# A nanobody against the ATP synthase gamma subunit

The site posed a mixed chemical problem: charged side chains, which are costly to strip of water, lay beside small nonpolar residues and a strand with exposed backbone. A binder had to cover the nonpolar surface while finding partners for the polar groups it buried. The target was F0F1 ATP synthase subunit gamma from Betaproteobacteria, and the binder was a nanobody. All structures and effects on binding described here were computed, not measured.

Target sequence: MSQRREIEAQLALYDDLSGILGAMRSFALAELHRISRREEAQQEVVRVLAQALQDVAPFQPPPEPALVDVWLLLGSVRGFCGSFNEDVVRAWRAKGGQRQPLIVVGERLAATMPEQASLFPVAGADGGLDAAAAIDRILAAFDAARRNVGQTCGLLACLRDEDGVRWQRLLPLPVKTAPAGAPPLMYEQPLVVAAGVSEHFLFHQLLALVLRSIRIENRQRLMQMENALHHLEQGSDELARRRNRLRQEEIVEEIEVITGMRGGMR

Starting nanobody: EVQLVESGGGLVQAGGSLGLSCSASGLTVSESWTGWYRQAPGKQREFVARIFTEGITKYADTVKGRFTISRDNAKNTVYLQMNSLKPEDTAVYYCSSQRLAGEPYWGQGTLVTVSS

Backbone model:
Amino acid sequence: MSQRREIEAQLALYDDLSGILGAMRSFALAELHRISRREEAQQEVVRVLAQALQDVAPFQPPPEPALVDVWLLLGSVRGFCGSFNEDVVRAWRAKGGQRQPLIVVGERLAATMPEQASLFPVAGADGGLDAAAAIDRILAAFDAARRNVGQTCGLLACLRDEDGVRWQRLLPLPVKTAPAGAPPLMYEQPLVVAAGVSEHFLFHQLLALVLRSIRIENRQRLMQMENALHHLEQGSDELARRRNRLRQEEIVEEIEVITGMRGGMR
Amino acid sequence: EVQLVESGGGLVQAGGSLGLSCSASGLTVSESWTGWYRQAPGKQREFVARIFTEGITKYADTVKGRFTISRDNAKNTVYLQMNSLKPEDTAVYYCSSQRLAGEPYWGQGTLVTVSS
């Protein structure tokens, strides 16, 4: 009796958990679709700005070589995303980053990181709507890291991508030597135009990376929820079979009592 | 001015329990990374526990399962509950709190002695 009631209580719990995980899966899927559309639009903005950056390159001084790289690690704000944050930590260790100034985006990544003296924590973005505020926080942390180092700094980003972790250089900006040709038509302030294009390019590059990181985070979360739902279904089936066996045994015992076939049994 | 004031230290027998408090003023603990470090005589200061702005917690391996960090936002206070204490836990315990992209602030410390 208590064993069968315990199984029935577990089945009810599994039904409740399946409902919660199903709702969480639906939310993760909606976020995945929303972020994907934003990311696609952002990729086009980056493409346009990359061309503009190339067009204004002759009017800027050559970038100073970076003596020290500040490393930017993009992690998650929320959990239940598989090995998303651990993959980033593993890549950081493998690249040998323990001596580099480090910006860590997202508290779940920060909680996974080993303790380190040169860590600049940044609150991450939950979704596309607050991604721009996250860029401002990253840039402020970069400024703080540069002041701490006191040298010309590059910026090297690390994020979990579709097939693993990807590294991407953000500073110095990617400027190629253009072939000789007619300069683009500009008004009377080419250095002001070039500085503006460079700032917009960096900002929108960062925004594209943050959106991609959020999209992959949500993809991992969706996969985890689908795995959890599958395991709950298997567990429910096993418990239901065990309940049915116990019920059959109880029915047999009742029949034996009613018919007197167990006379003297204890 | 930011101040962190630890309290709750003292002498306790091995296997016993002790609760530490860190009361903050000049910063908001719910908007900071706040935690505990300890320093035994002749040793380097080591990480014990931290609570993040969203309530995520992190523990050193040596204290996992025995220590619990928690936060009361209304009192602007962070707590460290220490259970199953060992002589190796004897140290000065420091509260530390850090805003985003800033240097950490430190309290003056509170002594915890665990006798065998």

Residues were numbered sequentially along each chain, without an antibody numbering scheme. In the starting model, binder Trp33 in CDR1 and Thr53 and Glu54 in CDR2 hydrogen-bonded to target Glu107, on a helix. Binder Arg50 and Lys58 met target Glu115 in a loop, while CDR3 lay against the target strand from Leu119 to Val122. Each variant was built from, and compared with, the best design up to that point, called the working design.

## CDR2 at the helix and loop, CDR3 at the strand

The variant p.Arg50Met/p.Leu100Trp made the modelled interaction much weaker and was dropped. Binder Arg50 in CDR2 had formed a salt bridge with target Glu115, and Leu100 in CDR3 had rested against target Pro121 and Val122. The variant could not be placed reliably, so its contacts were unknown. Methionine lacks the charge to pair with glutamate, and tryptophan needs more room than leucine, so either edit could have been responsible.

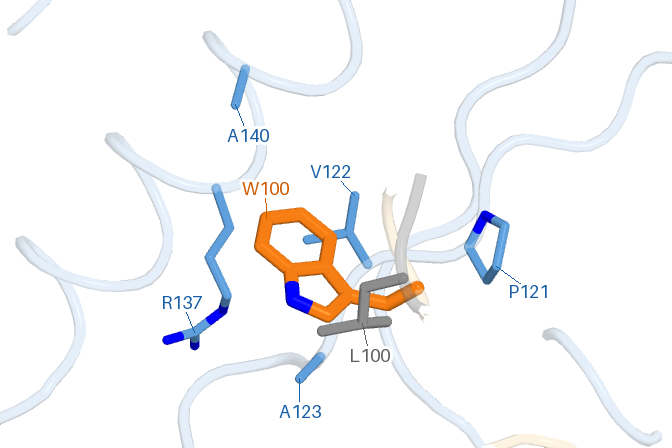
The p.Leu100Trp edit laid onto the earlier design's pose, with the old side chain in gray, the new one in orange, and target Pro121, Val122, Ala123, Arg137 and Ala140 in blue. Here and below, any dashes link polar atoms that lie close in one sampled model; the text follows the consensus of the predictions, so the two can differ.

With p.Gly102Glu in CDR3, the modelled interaction became stronger, and this variant became the working design. Glycine had made no consistent contact, and the glutamate only grazed target Phe120 and Pro121. Elsewhere, binder framework residue Tyr37 gained a hydrogen bond to target Glu115. The local contacts explained little, although replacing a flexible glycine may have steadied CDR3.

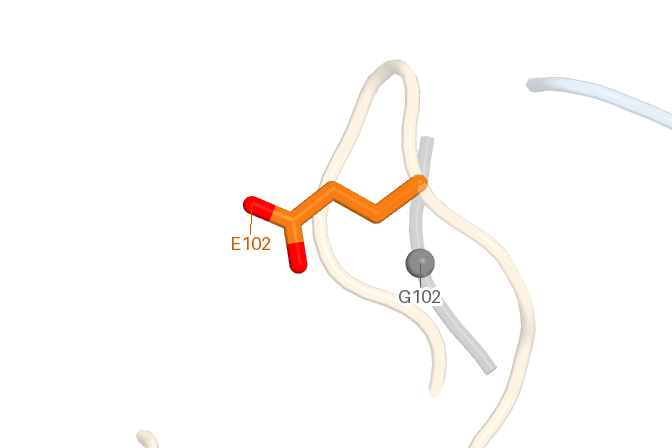
The p.Gly102Glu edit, with no target residue near enough to be drawn.

The CDR2 pair p.Glu54Asp/p.Lys58Gly weakened the modelled interaction greatly and was not kept. Binder Glu54 had hydrogen-bonded through its backbone to target Glu107, despite their like charges. Binder Lys58 had lain against target Ala111, bonded to the Met113 backbone and formed a salt bridge with Glu115. No dependable arrangement emerged for the variant. Aspartate kept the charge on a shorter arm, whereas glycine removed the whole lysine side chain, making the latter the likelier, though unproven, cause.

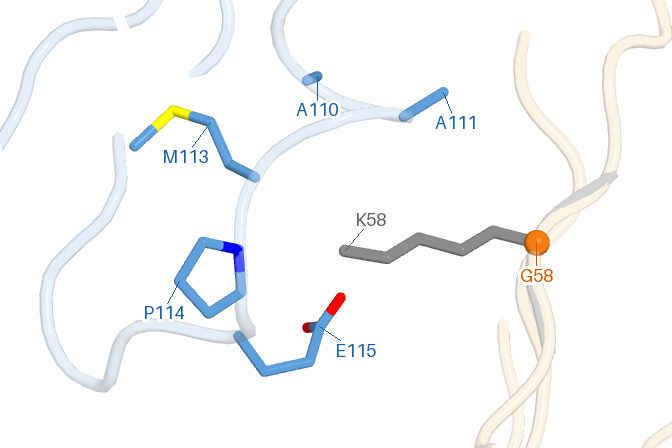
The p.Lys58Gly edit laid onto the earlier design's pose, beside target Ala110, Ala111, Met113, Pro114 and Glu115.

After p.Ala101Gly/p.Glu103Ala in CDR3, the modelled interaction was about the same, and the working design stood. Binder Gly101 kept the backbone-to-backbone hydrogen bond with target Pro121 but lost alanine's contact with Ala140 and Ala141. Binder Ala103 gave up the glutamate's contact with target Phe120 and its hydrogen bond to Asn148. Meanwhile, binder Lys58 gained a hydrogen bond to the target Ala110 backbone. Either the lost contacts were worth little, or gains and losses offset each other.

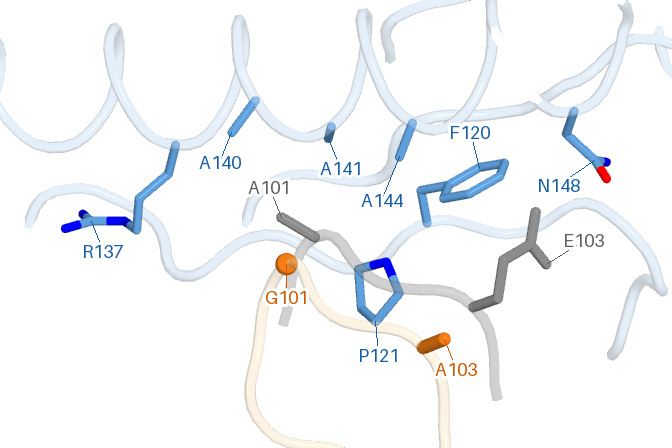
The p.Ala101Gly/p.Glu103Ala edits among target residues including Phe120, Pro121, Ala140, Ala141 and Asn148.

For p.Arg50Tyr/p.Ile56Leu in CDR2, the modelled interaction came out much weaker, and the edits were discarded. Binder Arg50 had paired with target Glu115, and Ile56 had leaned on target Arg108. The variant's placement was too uncertain to assign new contacts. Leucine preserved the nonpolar character of isoleucine, but tyrosine could not supply arginine's charge. Suspicion therefore fell on the salt bridge, although the edits were not separated.

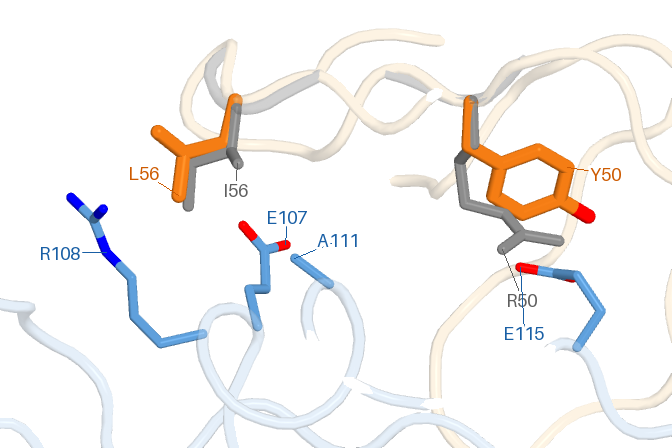
The p.Arg50Tyr/p.Ile56Leu edits laid onto the earlier design's pose, with target Glu107, Arg108, Ala111 and Glu115.

## CDR3 between the strand and its neighboring helices

The variant p.Leu100Phe/p.Ala101Ser gave a much stronger modelled interaction and became the working design. Binder Leu100 had by then been touching target Pro121 and Ala123, and the phenylalanine covered Val122 as well. Binder Ser101 kept alanine's backbone bond to target Pro121 and its contact with Ala140 and Ala141, and added a hydrogen bond to the Arg137 backbone. Binder Glu54 also gained a salt bridge with target Arg108. A broad ring on the strand and a small hydroxyl beside the helix both plausibly helped.

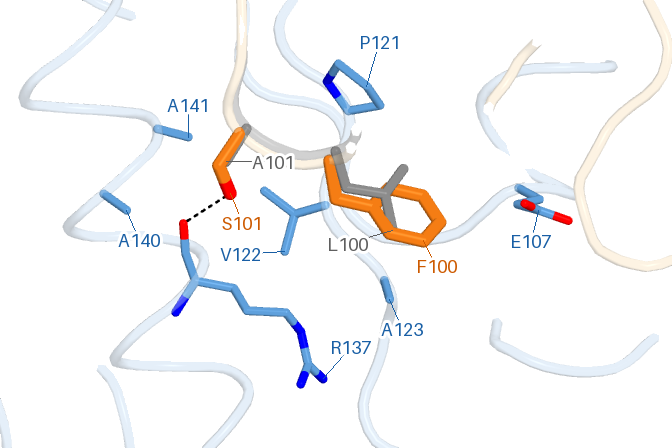
The p.Leu100Phe/p.Ala101Ser edits with target Glu107, Pro121, Val122, Ala123, Arg137, Ala140 and Ala141.

The reversal p.Phe100Leu made the modelled interaction weaker, so phenylalanine stayed. Leucine still met target Pro121 and Ala123 but no longer Val122. Binder Ser101 lost its bond to target Arg137 and its contact with Ala140, and binder Glu54 lost its bridge to target Arg108. This isolated a contribution from Phe100, which perhaps both covered more surface than leucine and held neighboring residues in position.

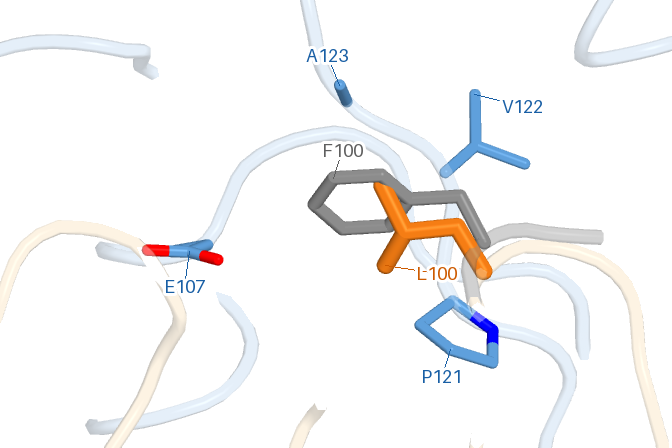
The p.Phe100Leu edit beside target Glu107, Pro121, Val122 and Ala123.

With p.Phe100Tyr/p.Glu103Asn, the modelled interaction grew stronger, and both edits entered the working design. Binder Tyr100 retained the ring's contacts with target Pro121, Val122 and Ala123 and added a hydrogen bond to Glu107. Binder Asn103, like the glutamate before it, touched target Phe120 and bonded to Asn148. The gain could have come from the new hydroxyl, from a neutral amide being cheaper to bury than a carboxylate, or from both.

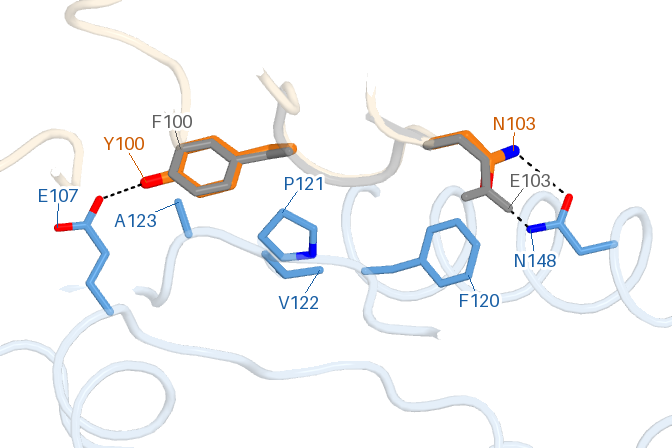
The p.Phe100Tyr/p.Glu103Asn edits with target Glu107, Phe120 through Ala123, and Asn148.

The pair p.Tyr100Val/p.Asn103Pro left the modelled interaction much weaker and was set aside. Binder Val100 only brushed target Pro121, losing tyrosine's coverage of the strand and its bond to Glu107. Binder Pro103 hardly reached target Phe120 and made no bond to Asn148. Binder Lys58 also lost its bond to the target Ala110 backbone. Valine was probably too short, and proline, which cannot donate a hydrogen bond, may also have bent CDR3. Their separate effects were unknown.

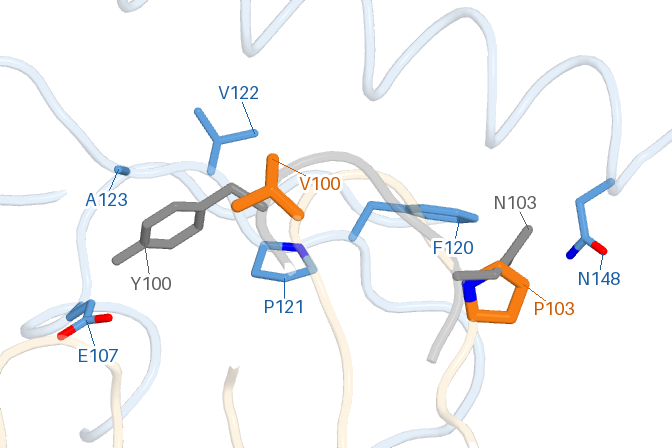
The p.Tyr100Val/p.Asn103Pro edits with target Glu107, Phe120 through Ala123, and Asn148.

Under p.Ser101Thr, the modelled interaction weakened, and serine was retained. Threonine preserved the backbone bond to target Pro121 and the contact with Ala140 and Ala141, but the hydrogen bond to the Arg137 backbone disappeared. So did the bridge from binder Glu54 to target Arg108. The extra methyl group may have turned the hydroxyl away from its partner, suggesting that its orientation mattered as well as its presence.

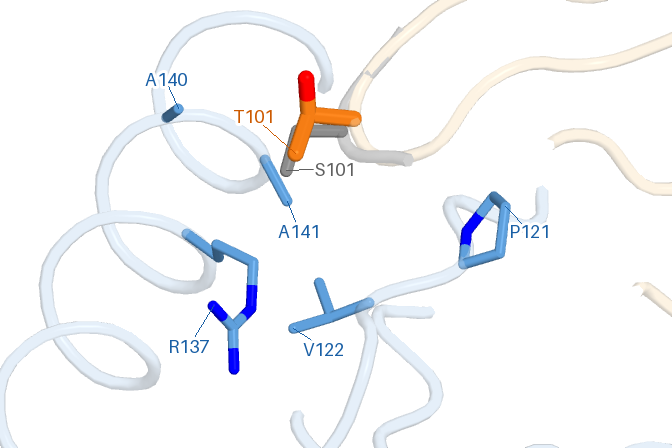
The p.Ser101Thr edit among target Pro121, Val122, Arg137, Ala140 and Ala141.

## Around target Glu107 and Glu115

The variant p.Phe52Tyr/p.Tyr100Phe left the modelled interaction essentially unchanged and was not adopted. In CDR2, binder Tyr52 lay against target Glu107, Ala110 and Ala111, as phenylalanine had. Binder Phe100 kept the strand contacts but lost the hydrogen bond to target Glu107, and binder Lys58 lost its bond to the target Ala110 backbone. Unless Tyr52 compensated, the Tyr100 hydroxyl was worth little. That hinted, without proof, that Asn103 had contributed to the earlier gain.

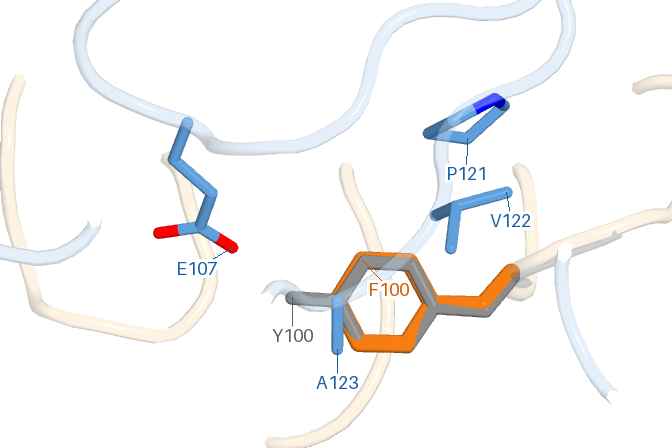
The p.Tyr100Phe edit beside target Glu107, Pro121, Val122 and Ala123.

On its own, p.Arg50Phe made the modelled interaction much weaker, and arginine stayed. Phenylalanine could not reproduce the salt bridge to target Glu115, and the model found no trustworthy placement for the binder. This time the loss belonged to binder position 50 alone. The methionine and tyrosine variants had also lacked this charge and fared similarly, supporting the inference that Glu115 needed a positive partner here.

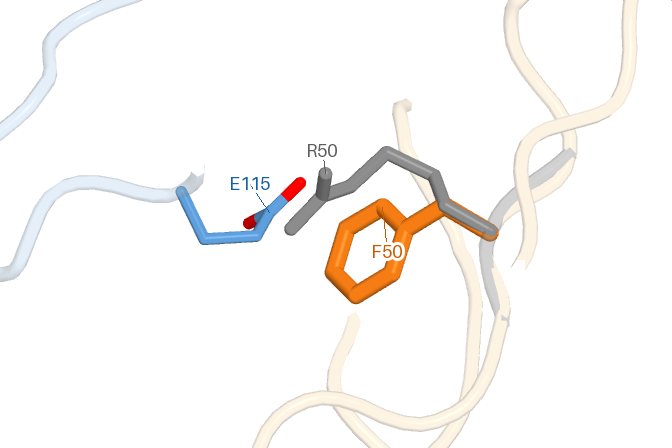
The p.Arg50Phe edit laid onto the earlier design's pose, next to target Glu115.

With p.Lys58Tyr, the modelled interaction became far weaker, and the edit was rejected. Binder Lys58 had bonded to the backbones of target Ala110 and Met113, touched Ala111 and paired with Glu115. No reliable contacts could be assigned to the tyrosine. Lysine's flexible chain ends in a charged group that can serve backbone carbonyls and a carboxylate together, which a rigid, neutral ring presumably could not do.

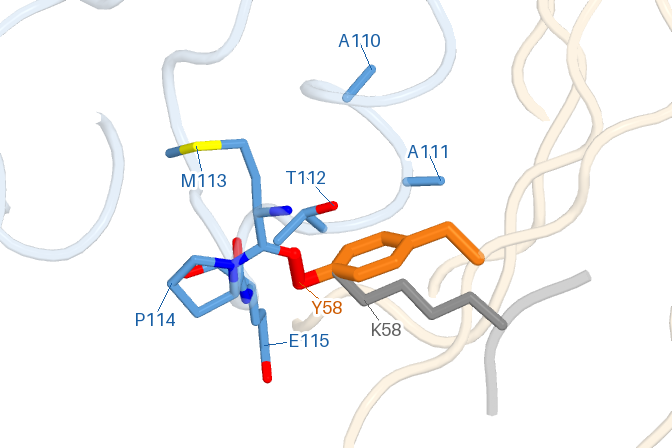
The p.Lys58Tyr edit with the target stretch from Ala110 to Glu115.

After p.Tyr100Gln in CDR3, the modelled interaction held about level, and the working design kept tyrosine. Glutamine gave up the bond to target Glu107 and the contacts with Pro121 and Val122. Instead, it hydrogen-bonded to target Arg137 and the Ala123 backbone while resting against both residues. An aromatic ring was therefore apparently not essential, since a long polar side chain could compensate through different partners.

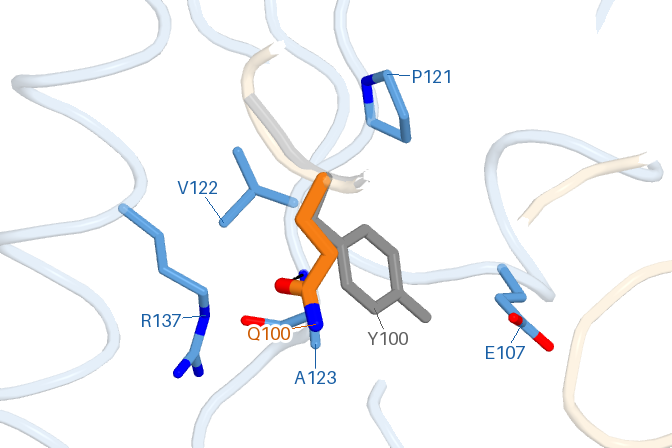
The p.Tyr100Gln edit with target Glu107, Pro121, Val122, Ala123 and Arg137.

## The whole interface

The best design overall carried p.Leu100Tyr/p.Ala101Ser/p.Gly102Glu/p.Glu103Asn, all in CDR3. Its modelled interaction was much stronger than that of the starting nanobody, and its interface was predicted with confidence.

Final nanobody: EVQLVESGGGLVQAGGSLGLSCSASGLTVSESWTGWYRQAPGKQREFVARIFTEGITKYADTVKGRFTISRDNAKNTVYLQMNSLKPEDTAVYYCSSQRYSENPYWGQGTLVTVSS

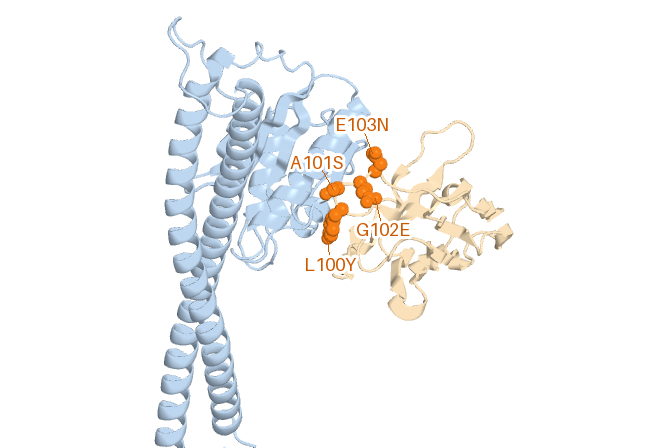
The whole final complex, with the target in pale blue, the binder in pale orange and the side chains that differ from the start as orange spheres.

Above all, the predictions favored keeping positive side chains, Arg50 and Lys58, opposite target Glu115. Every variant that replaced either with a neutral residue had a much weaker modelled interaction. Binder Trp33, Phe52, Thr53 and Glu54 supplied aromatic surface and hydrogen bonds around target Glu107, although none was tested alone.

In CDR3, the predictions favored a side chain at position 100 with enough reach to engage the strand, whether through a tyrosine or phenylalanine ring or through glutamine's hydrogen bonds. They preferred a small, unbranched serine at 101 and, for unclear reasons, glutamate over glycine at 102. Support for neutral asparagine at 103 was indirect. They argued against leucine at 100, threonine at 101, valine at 100 combined with proline at 103, and any loss of the positive charges facing target Glu115.